The target is a glyoxalase-like domain-containing protein from Mycobacteriaceae: MPSPIRAVVVETTDPGPLTRFWSQLTGLPVTREHPDYASLRQPAGFFVEFVRVGEPKTVPNRVHLALRDPPRSTDPEGNEIVAG

Our starting antibody Fv, numbered sequentially along each chain (H: heavy, L: light; target residues unprefixed): VH: QVQLQESGAELVRPGASVKLSCKASGYTFTYDDINWVKQRPGQGLEWIGNIFPPFGITNYNQKFKDKATLTVDKSSNTAYIQLSSPTSEDSAVYYCTREENDRFYWGQGTTLTVSA VL: DIQLTQSPALMSASPGEKVTMTCSASSSVQFIYWYQQKPRSSPKPWIYLASNLASGVPARFSGSGSGTSYSLTISSMEAEDAATYYCQQADGIIPTFGGGTKLELK

Co-folded model of the target and the binder:
Amino acid sequence: MPSPIRAVVVETTDPGPLTRFWSQLTGLPVTREHPDYASLRQPAGFFVEFVRVGEPKTVPNRVHLALRDPPRSTDPEGNEIVAG
Amino acid sequence: QVQLQESGAELVRPGASVKLSCKASGYTFTYDDINWVKQRPGQGLEWIGNIFPPFGITNYNQKFKDKATLTVDKSSNTAYIQLSSPTSEDSAVYYCTREENDRFYWGQGTTLTVSA
Amino acid sequence: DIQLTQSPALMSASPGEKVTMTCSASSSVQFIYWYQQKPRSSPKPWIYLASNLASGVPARFSGSGSGTSYSLTISSMEAEDAATYYCQQADGIIPTFGGGTKLELK
């Protein structure tokens, strides 16, 4: 059986603030909130999850979230936002 | 096919802590919230709380914060709700539900009766 | 917490009548669900994501709405549709249910 994609997992040193930034940007509701983990609910059974890690971002991402008409090109941690 | 099997009906005395179970089959407990819902006889549905098994993250309706404790045992694919100091107001059917792909799957419900 | 208010709490309809019930949210929501419950039975998923019918739900049912105002409609009442209907939002960290609309056969 195929394994459906359930989520995109974003590693961050600070899940709470980053999740709230993306919630405001996308209009998606925050569905889980914890110092080490937070998530946004996306329709179609899909989540954007934010998991705490110790290491900061040091290189450009190889995977990007693409938004329609994004007002910004990066998030607070420098993750790139692609126009789609 | 995912199924949620809840424990059998319980009759308890006031104040005697009780623990109800909800076992998932046909899928491994990993990235789905397990929710608990209360319904008193002839009353509406009240969401009690949920638990996210990978991280053990719980969220509670404030009304139930001091009443209910939600846990999981990932090795047995079983979720639990423990009710502290039960009173007659806790007599109800308790449902577990699982959210997957924007759908909720419901167990059959467990009737709890707290004797007067 | 996001509060859901269902209206009316109680209504009656004759076979063949169009039935509409509402679910109003205290703030804007996107994830609205409807359930049908008959006496001595567990709630049955009925409509998910505001407008999608669950498996086995008759085509005479529909869901609509956005923002703070949602509705469930039965295009032509049938006797088997007599039940209590609940809405639920799943936008907030604390999902909530409406108080229910009891639909009786007239």

Every structure and outcome here is a prediction, with no affinity measurement behind it.

## Trial 1

We begin with H:F55→R in CDR-H2 and L:D91→N in CDR-L3. The starting design, our first reference, has no reliable pose to show what either touches. Given these swaps, the variant is expected to surpass it in binding, and becomes the reference. H:R55 lies against Y37 and V51, and L:N91 against P29. Arginine may suit the tyrosine ring, and a neutral amide the proline, but we cannot separate their effects.

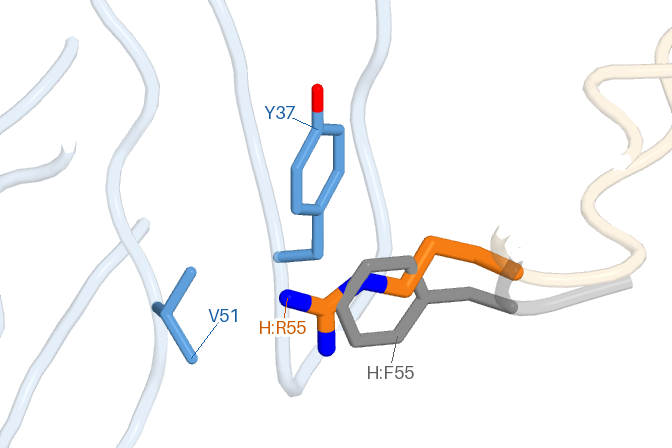
H:F55→R beside Y37 and V51, with the old side chain gray, the new one orange and target residues blue. Here and below, any dashes link polar atoms that lie close in one sampled model; only those that persist from model to model count as bonds in the text.

## Trial 2

Next come H:I57→Q, L:G92→W and L:I93→Q. H:I57 rests on H34 and Y37, L:G92 grazes V30 and T31, and L:I93 runs along V30 to E33. If we apply these, predicted binding goes down sharply. No dependable pose remains. The glutamines may give up nonpolar packing, and tryptophan may not fit.

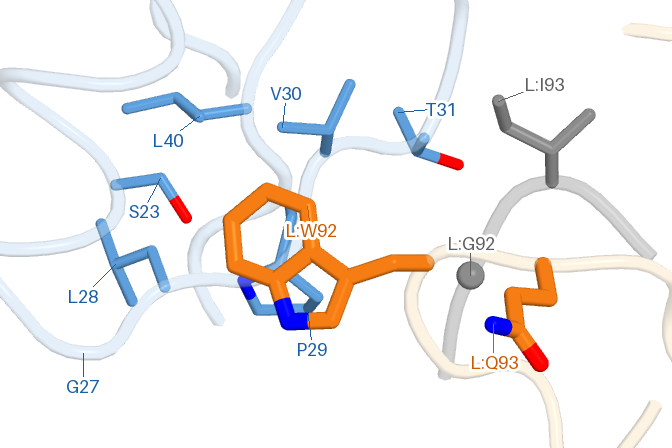
L:G92→W and L:I93→Q, overlaid on the reference pose near P29, V30 and T31.

## Trial 3

H:D32→Q changes a CDR-H1 residue salt-bridged to R6, while L:N91→W changes a contact with P29. This variant is thought to be far less able to bind. Its placement is uncertain, perhaps through lost charge pairing, added bulk, or both.

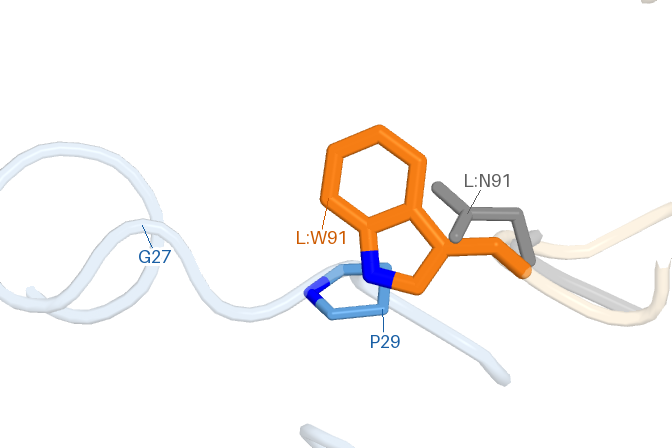
L:N91→W near G27 and P29.

## Trial 4

Now we combine L:N91→W, at P29, with H:F52→W and H:D102→M. H:F52 leans on R32 and Y37. H:D102, in CDR-H3, pairs with R41, touches P43 and A44, and hydrogen-bonds to the backbone of A44 and G45. The combination reduces predicted affinity, leaving the pose unresolved. Methionine cannot reproduce those polar bonds, which may matter.

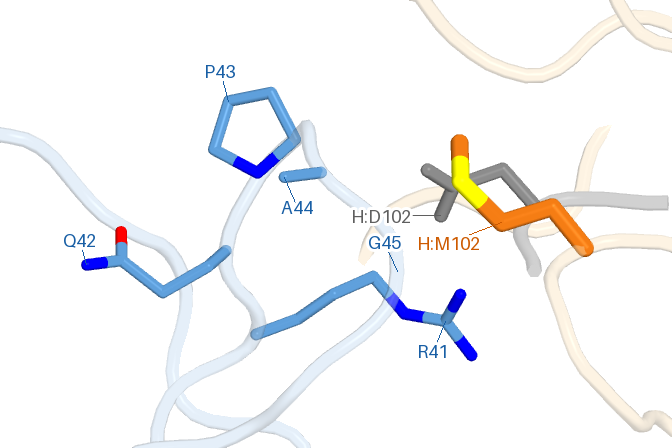
H:D102→M by the R41–G45 stretch.

## Trial 5

Take H:D32→N and H:D102→E, the partners of R6 and R41, plus L:F31→Y and L:I93→F. L:F31, in CDR-L1, nestles against P29 and R41–P43, and L:I93 against V30–E33. Given these swaps, the variant is expected to fall short of the reference. It finds no convincing position. Even modest changes in charge or size may upset the fit.

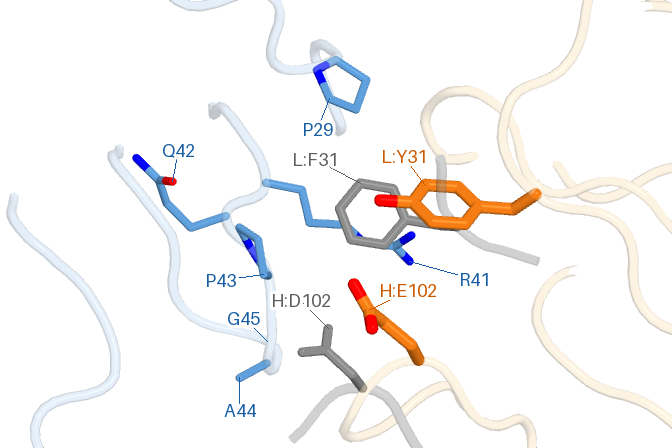
H:D102→E and L:F31→Y near P29 and R41–G45.

## Trial 6

Here we try H:Y31→D, H:I57→M, L:F31→E and L:N91→Y. The old residues touch, respectively, R6; H34 and Y37; P29 and R41–P43; and P29. If we make these swaps, modelled binding drops steeply. The pose becomes unreliable. Trading aromatic rings for acids plausibly sacrifices packing, even with arginines nearby.

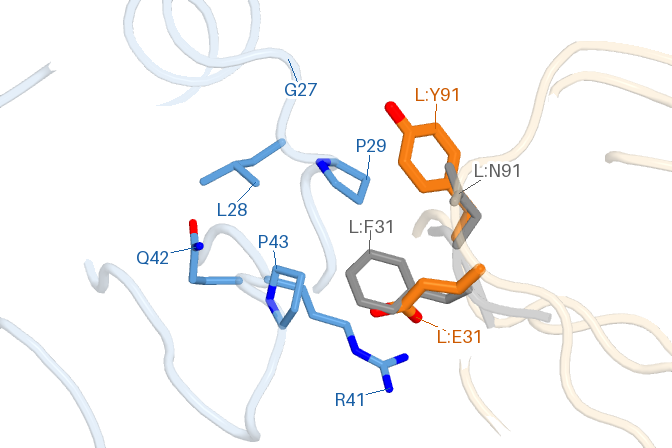
L:F31→E and L:N91→Y, overlaid on the reference pose near P29 and R41–P43.

## Trial 7

H:D102→L and L:F31→P both alter contacts around R41, and L:I93→L alters the one along V30–E33. This variant is thought to be less able to bind, and cannot be placed with confidence. Losing the polar group at H:102 or the ring at L:31 could explain that.

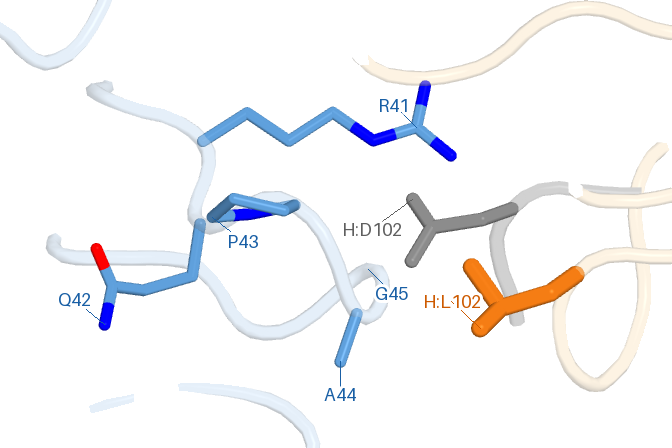
H:D102→L alongside R41–G45.

## Trial 8

We pair H:N101→Y, where asparagine brushes A44 and G45, with L:N91→Y, beside P29. These substitutions reduce computed affinity, and no clear pose emerges. Every variant with a large ring at L:91 has lost, suggesting limited room, though other swaps always came along.

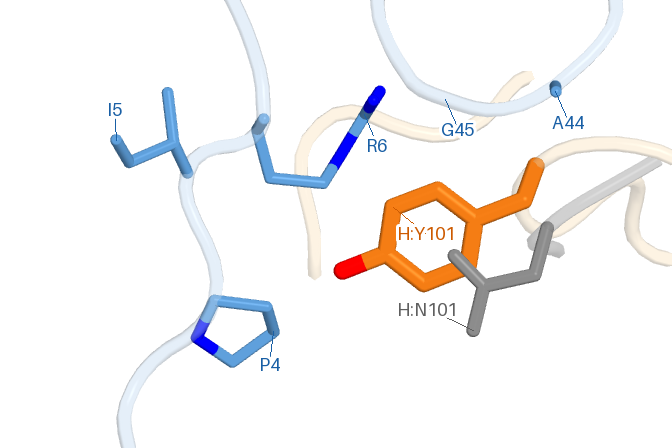
H:N101→Y near P4–R6, A44 and G45.

## Trial 9

Consider H:F52→Y, H:T58→K, H:D102→N and L:I93→L. H:F52 contacts R32 and Y37, H:T58 has no lasting partner, H:D102 engages R41 and P43–G45, and L:I93 lines V30–E33. Given these swaps, the variant is expected to outdo the reference in binding, and we keep them all.

H:Y52 retains its packing and adds a hydrogen bond to E49. H:N102 hydrogen-bonds to R41 and the backbone of Q42 and P43. H:K58 stays disengaged, and L:L93 touches T31 and R32. Since glutamate, methionine and leucine at H:102 all came in losing variants, a short polar side chain may matter more than charge.

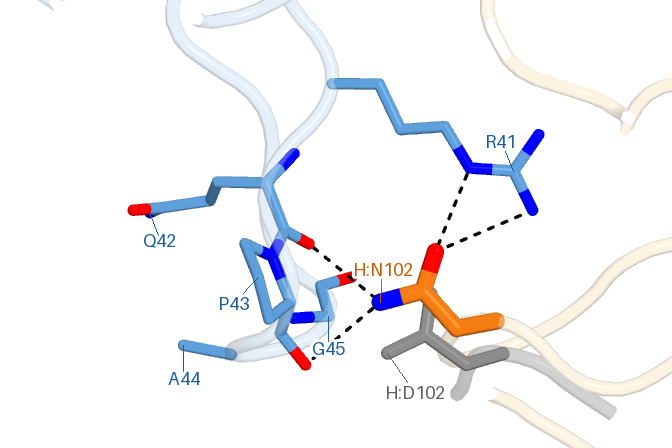
H:D102→N next to R41–G45.

## Trial 10

Next are H:N101→R, L:Q30→M and L:P95→Q. H:N101 skims G45, L:Q30 hydrogen-bonds to the backbone of G27, and L:P95 makes no consistent contact. If we apply these, predicted binding goes up substantially, giving a new reference.

H:R101 reaches P4 and G45, L:M30 settles on P43, and L:Q95 lightly meets R41, while H:R55 loses V51. Added packing against the prolines may outweigh the lost contacts, but no single swap can take the credit.

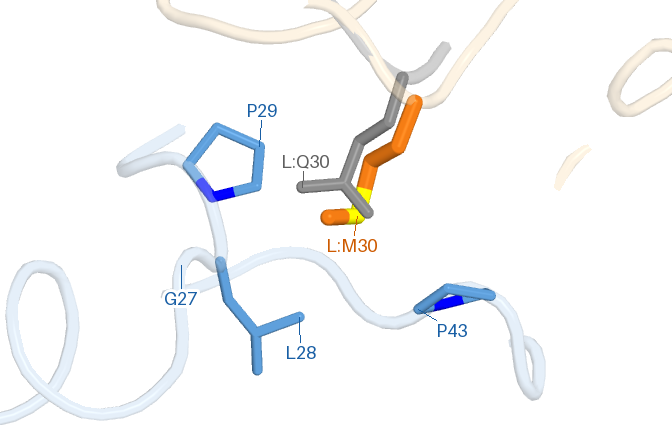
L:Q30→M among G27–P29 and P43.

## Trial 11

Now we try H:Y52→E and L:F31→Q. In this reference, H:Y52 hydrogen-bonds to R6 and rests on R32, while L:F31 still meets P29 and R41–P43. The variant is thought to be much less able to bind. It has no trustworthy pose, perhaps because flexible polar side chains cannot replace the rings' broad surfaces.

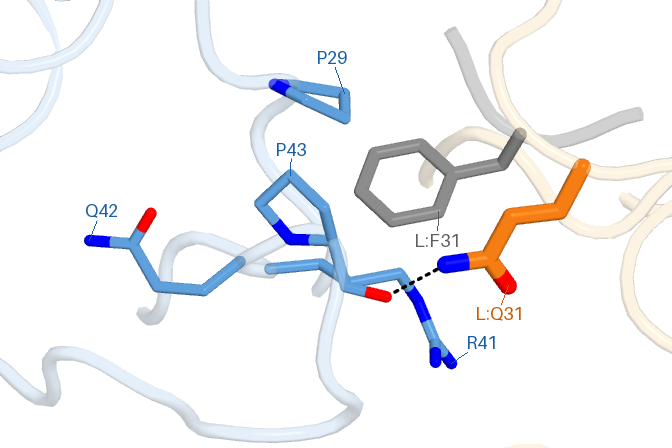
L:F31→Q near P29 and R41–P43.

## Trial 12

H:F29→I in CDR-H1 and H:P54→K in CDR-H2 change residues with no persistent target contact. The pair enhances predicted affinity, so this becomes our reference.

Neither new residue engages the target. However, H:D32 regains its salt bridge to R6, H:E100 forms one too, and H:Y31 trades packing on R6 for a hydrogen bond through its own backbone. The loops may have shifted, but direct contacts do not explain how.

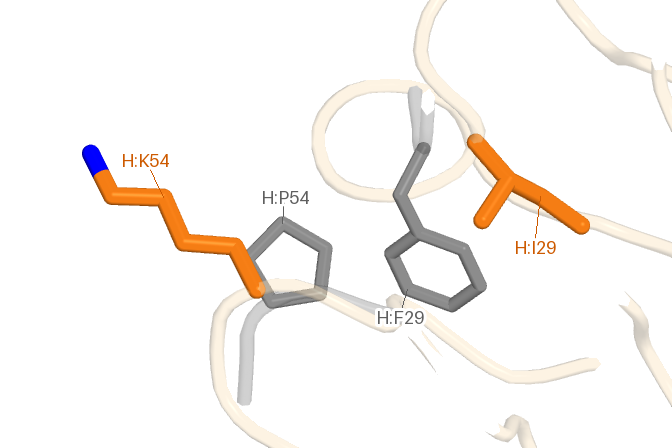
H:F29→I and H:P54→K, with no target residue close enough to show.

## Trial 13

H:Y31→L and H:D32→Y replace partners of R6. With them come H:Y52→S, against R32, and L:N91→Q, against P29. Given these swaps, the variant is expected to fall far short of the reference. Its position is unresolved, and the missing acid at H:32 and ring at H:52 are plausible causes.

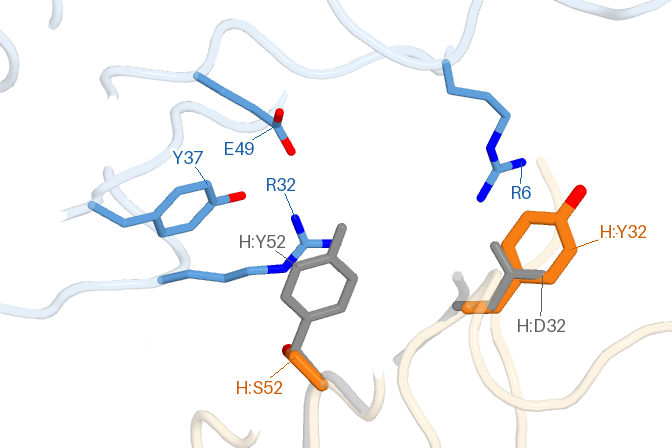
H:Y52→S and H:D32→Y, overlaid on the reference pose near R6, R32, Y37 and E49.

## Trial 14

We make H:Y52→H, where tyrosine meets R32, and H:I57→R, where isoleucine meets H34 and Y37. If both are applied, computed binding falls a long way, and the pose is in doubt. Histidine offers a smaller ring, and arginine may be unwelcome where a compact nonpolar group sat.

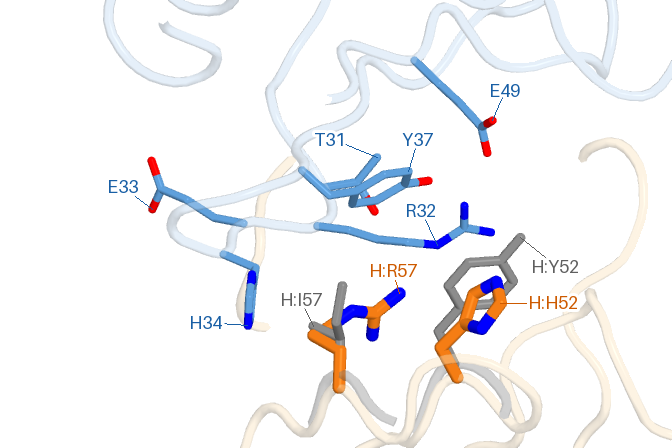
H:I57→R and H:Y52→H, overlaid on the reference pose near R32, H34 and Y37.

## Trial 15

Here we have H:R101→M, L:F31→V, L:G92→W and L:L93→S. H:R101 touches G45, L:F31 covers P29 and R41–P43, L:G92 grazes P29–T31, and L:L93 spans V30–E33. This variant is thought to be far less able to bind.

H:M101 keeps G45 and L:W92 presses on P29, but L:V31 loses steady contact and L:S93 only brushes V30 and T31. The smaller side chains probably surrender more packing than tryptophan supplies.

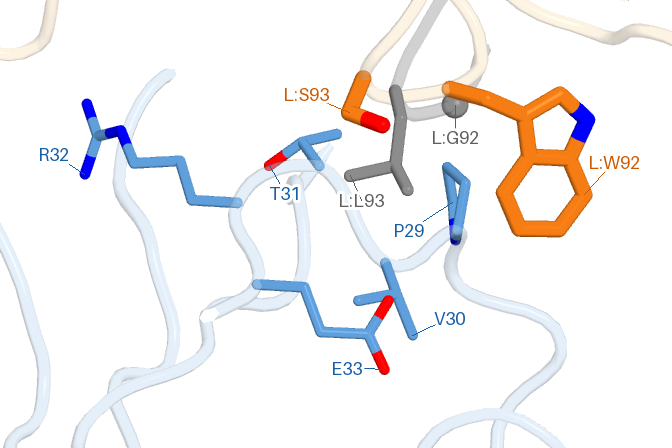
L:L93→S and L:G92→W along P29–E33.

## What this target wants

The best design comes from trial 12, carrying the swaps of trials 1, 9 and 10 as well. It has a confident modelled interface and is predicted to bind far better than the start: VH: QVQLQESGAELVRPGASVKLSCKASGYTITYDDINWVKQRPGQGLEWIGNIYPKRGIKNYNQKFKDKATLTVDKSSNTAYIQLSSPTSEDSAVYYCTREERNRFYWGQGTTLTVSA VL: DIQLTQSPALMSASPGEKVTMTCSASSSVMFIYWYQQKPRSSPKPWIYLASNLASGVPARFSGSGSGTSYSLTISSMEAEDAATYYCQQANGLIQTFGGGTKLELK

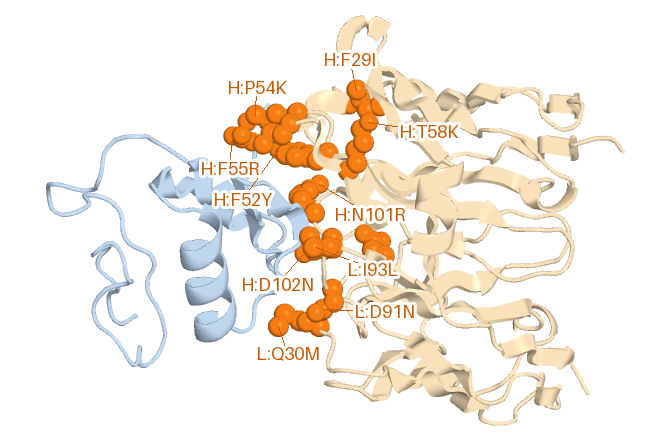
The final complex, with the target pale blue, the binder pale orange and side chains changed from the start as orange spheres.

The predictions favor acids facing the target's arginines: H:D32 and H:E100 at R6, H:D33 at R32, and H:E99 at R41. The R41–G45 stretch suits a short polar residue at H:102, with H:R101 beside G45 and the backbone of L:A90 bonding to R41.

They also favor packing: phenylalanine at L:31 against P29 and R41–P43, methionine at L:30 on P43, and leucine or isoleucine at L:93 along V30–E33. In CDR-H2, H:Y52 covers R32, H:R55 meets Y37, and H:I57 rests on H34 and Y37.

Because swaps always came in groups, the cautions are tentative. The predictions argue against large rings at L:91 and L:92, removing the acid at H:32, replacing L:F31 or H:I57, shrinking the ring at H:52, and long or nonpolar side chains at H:102.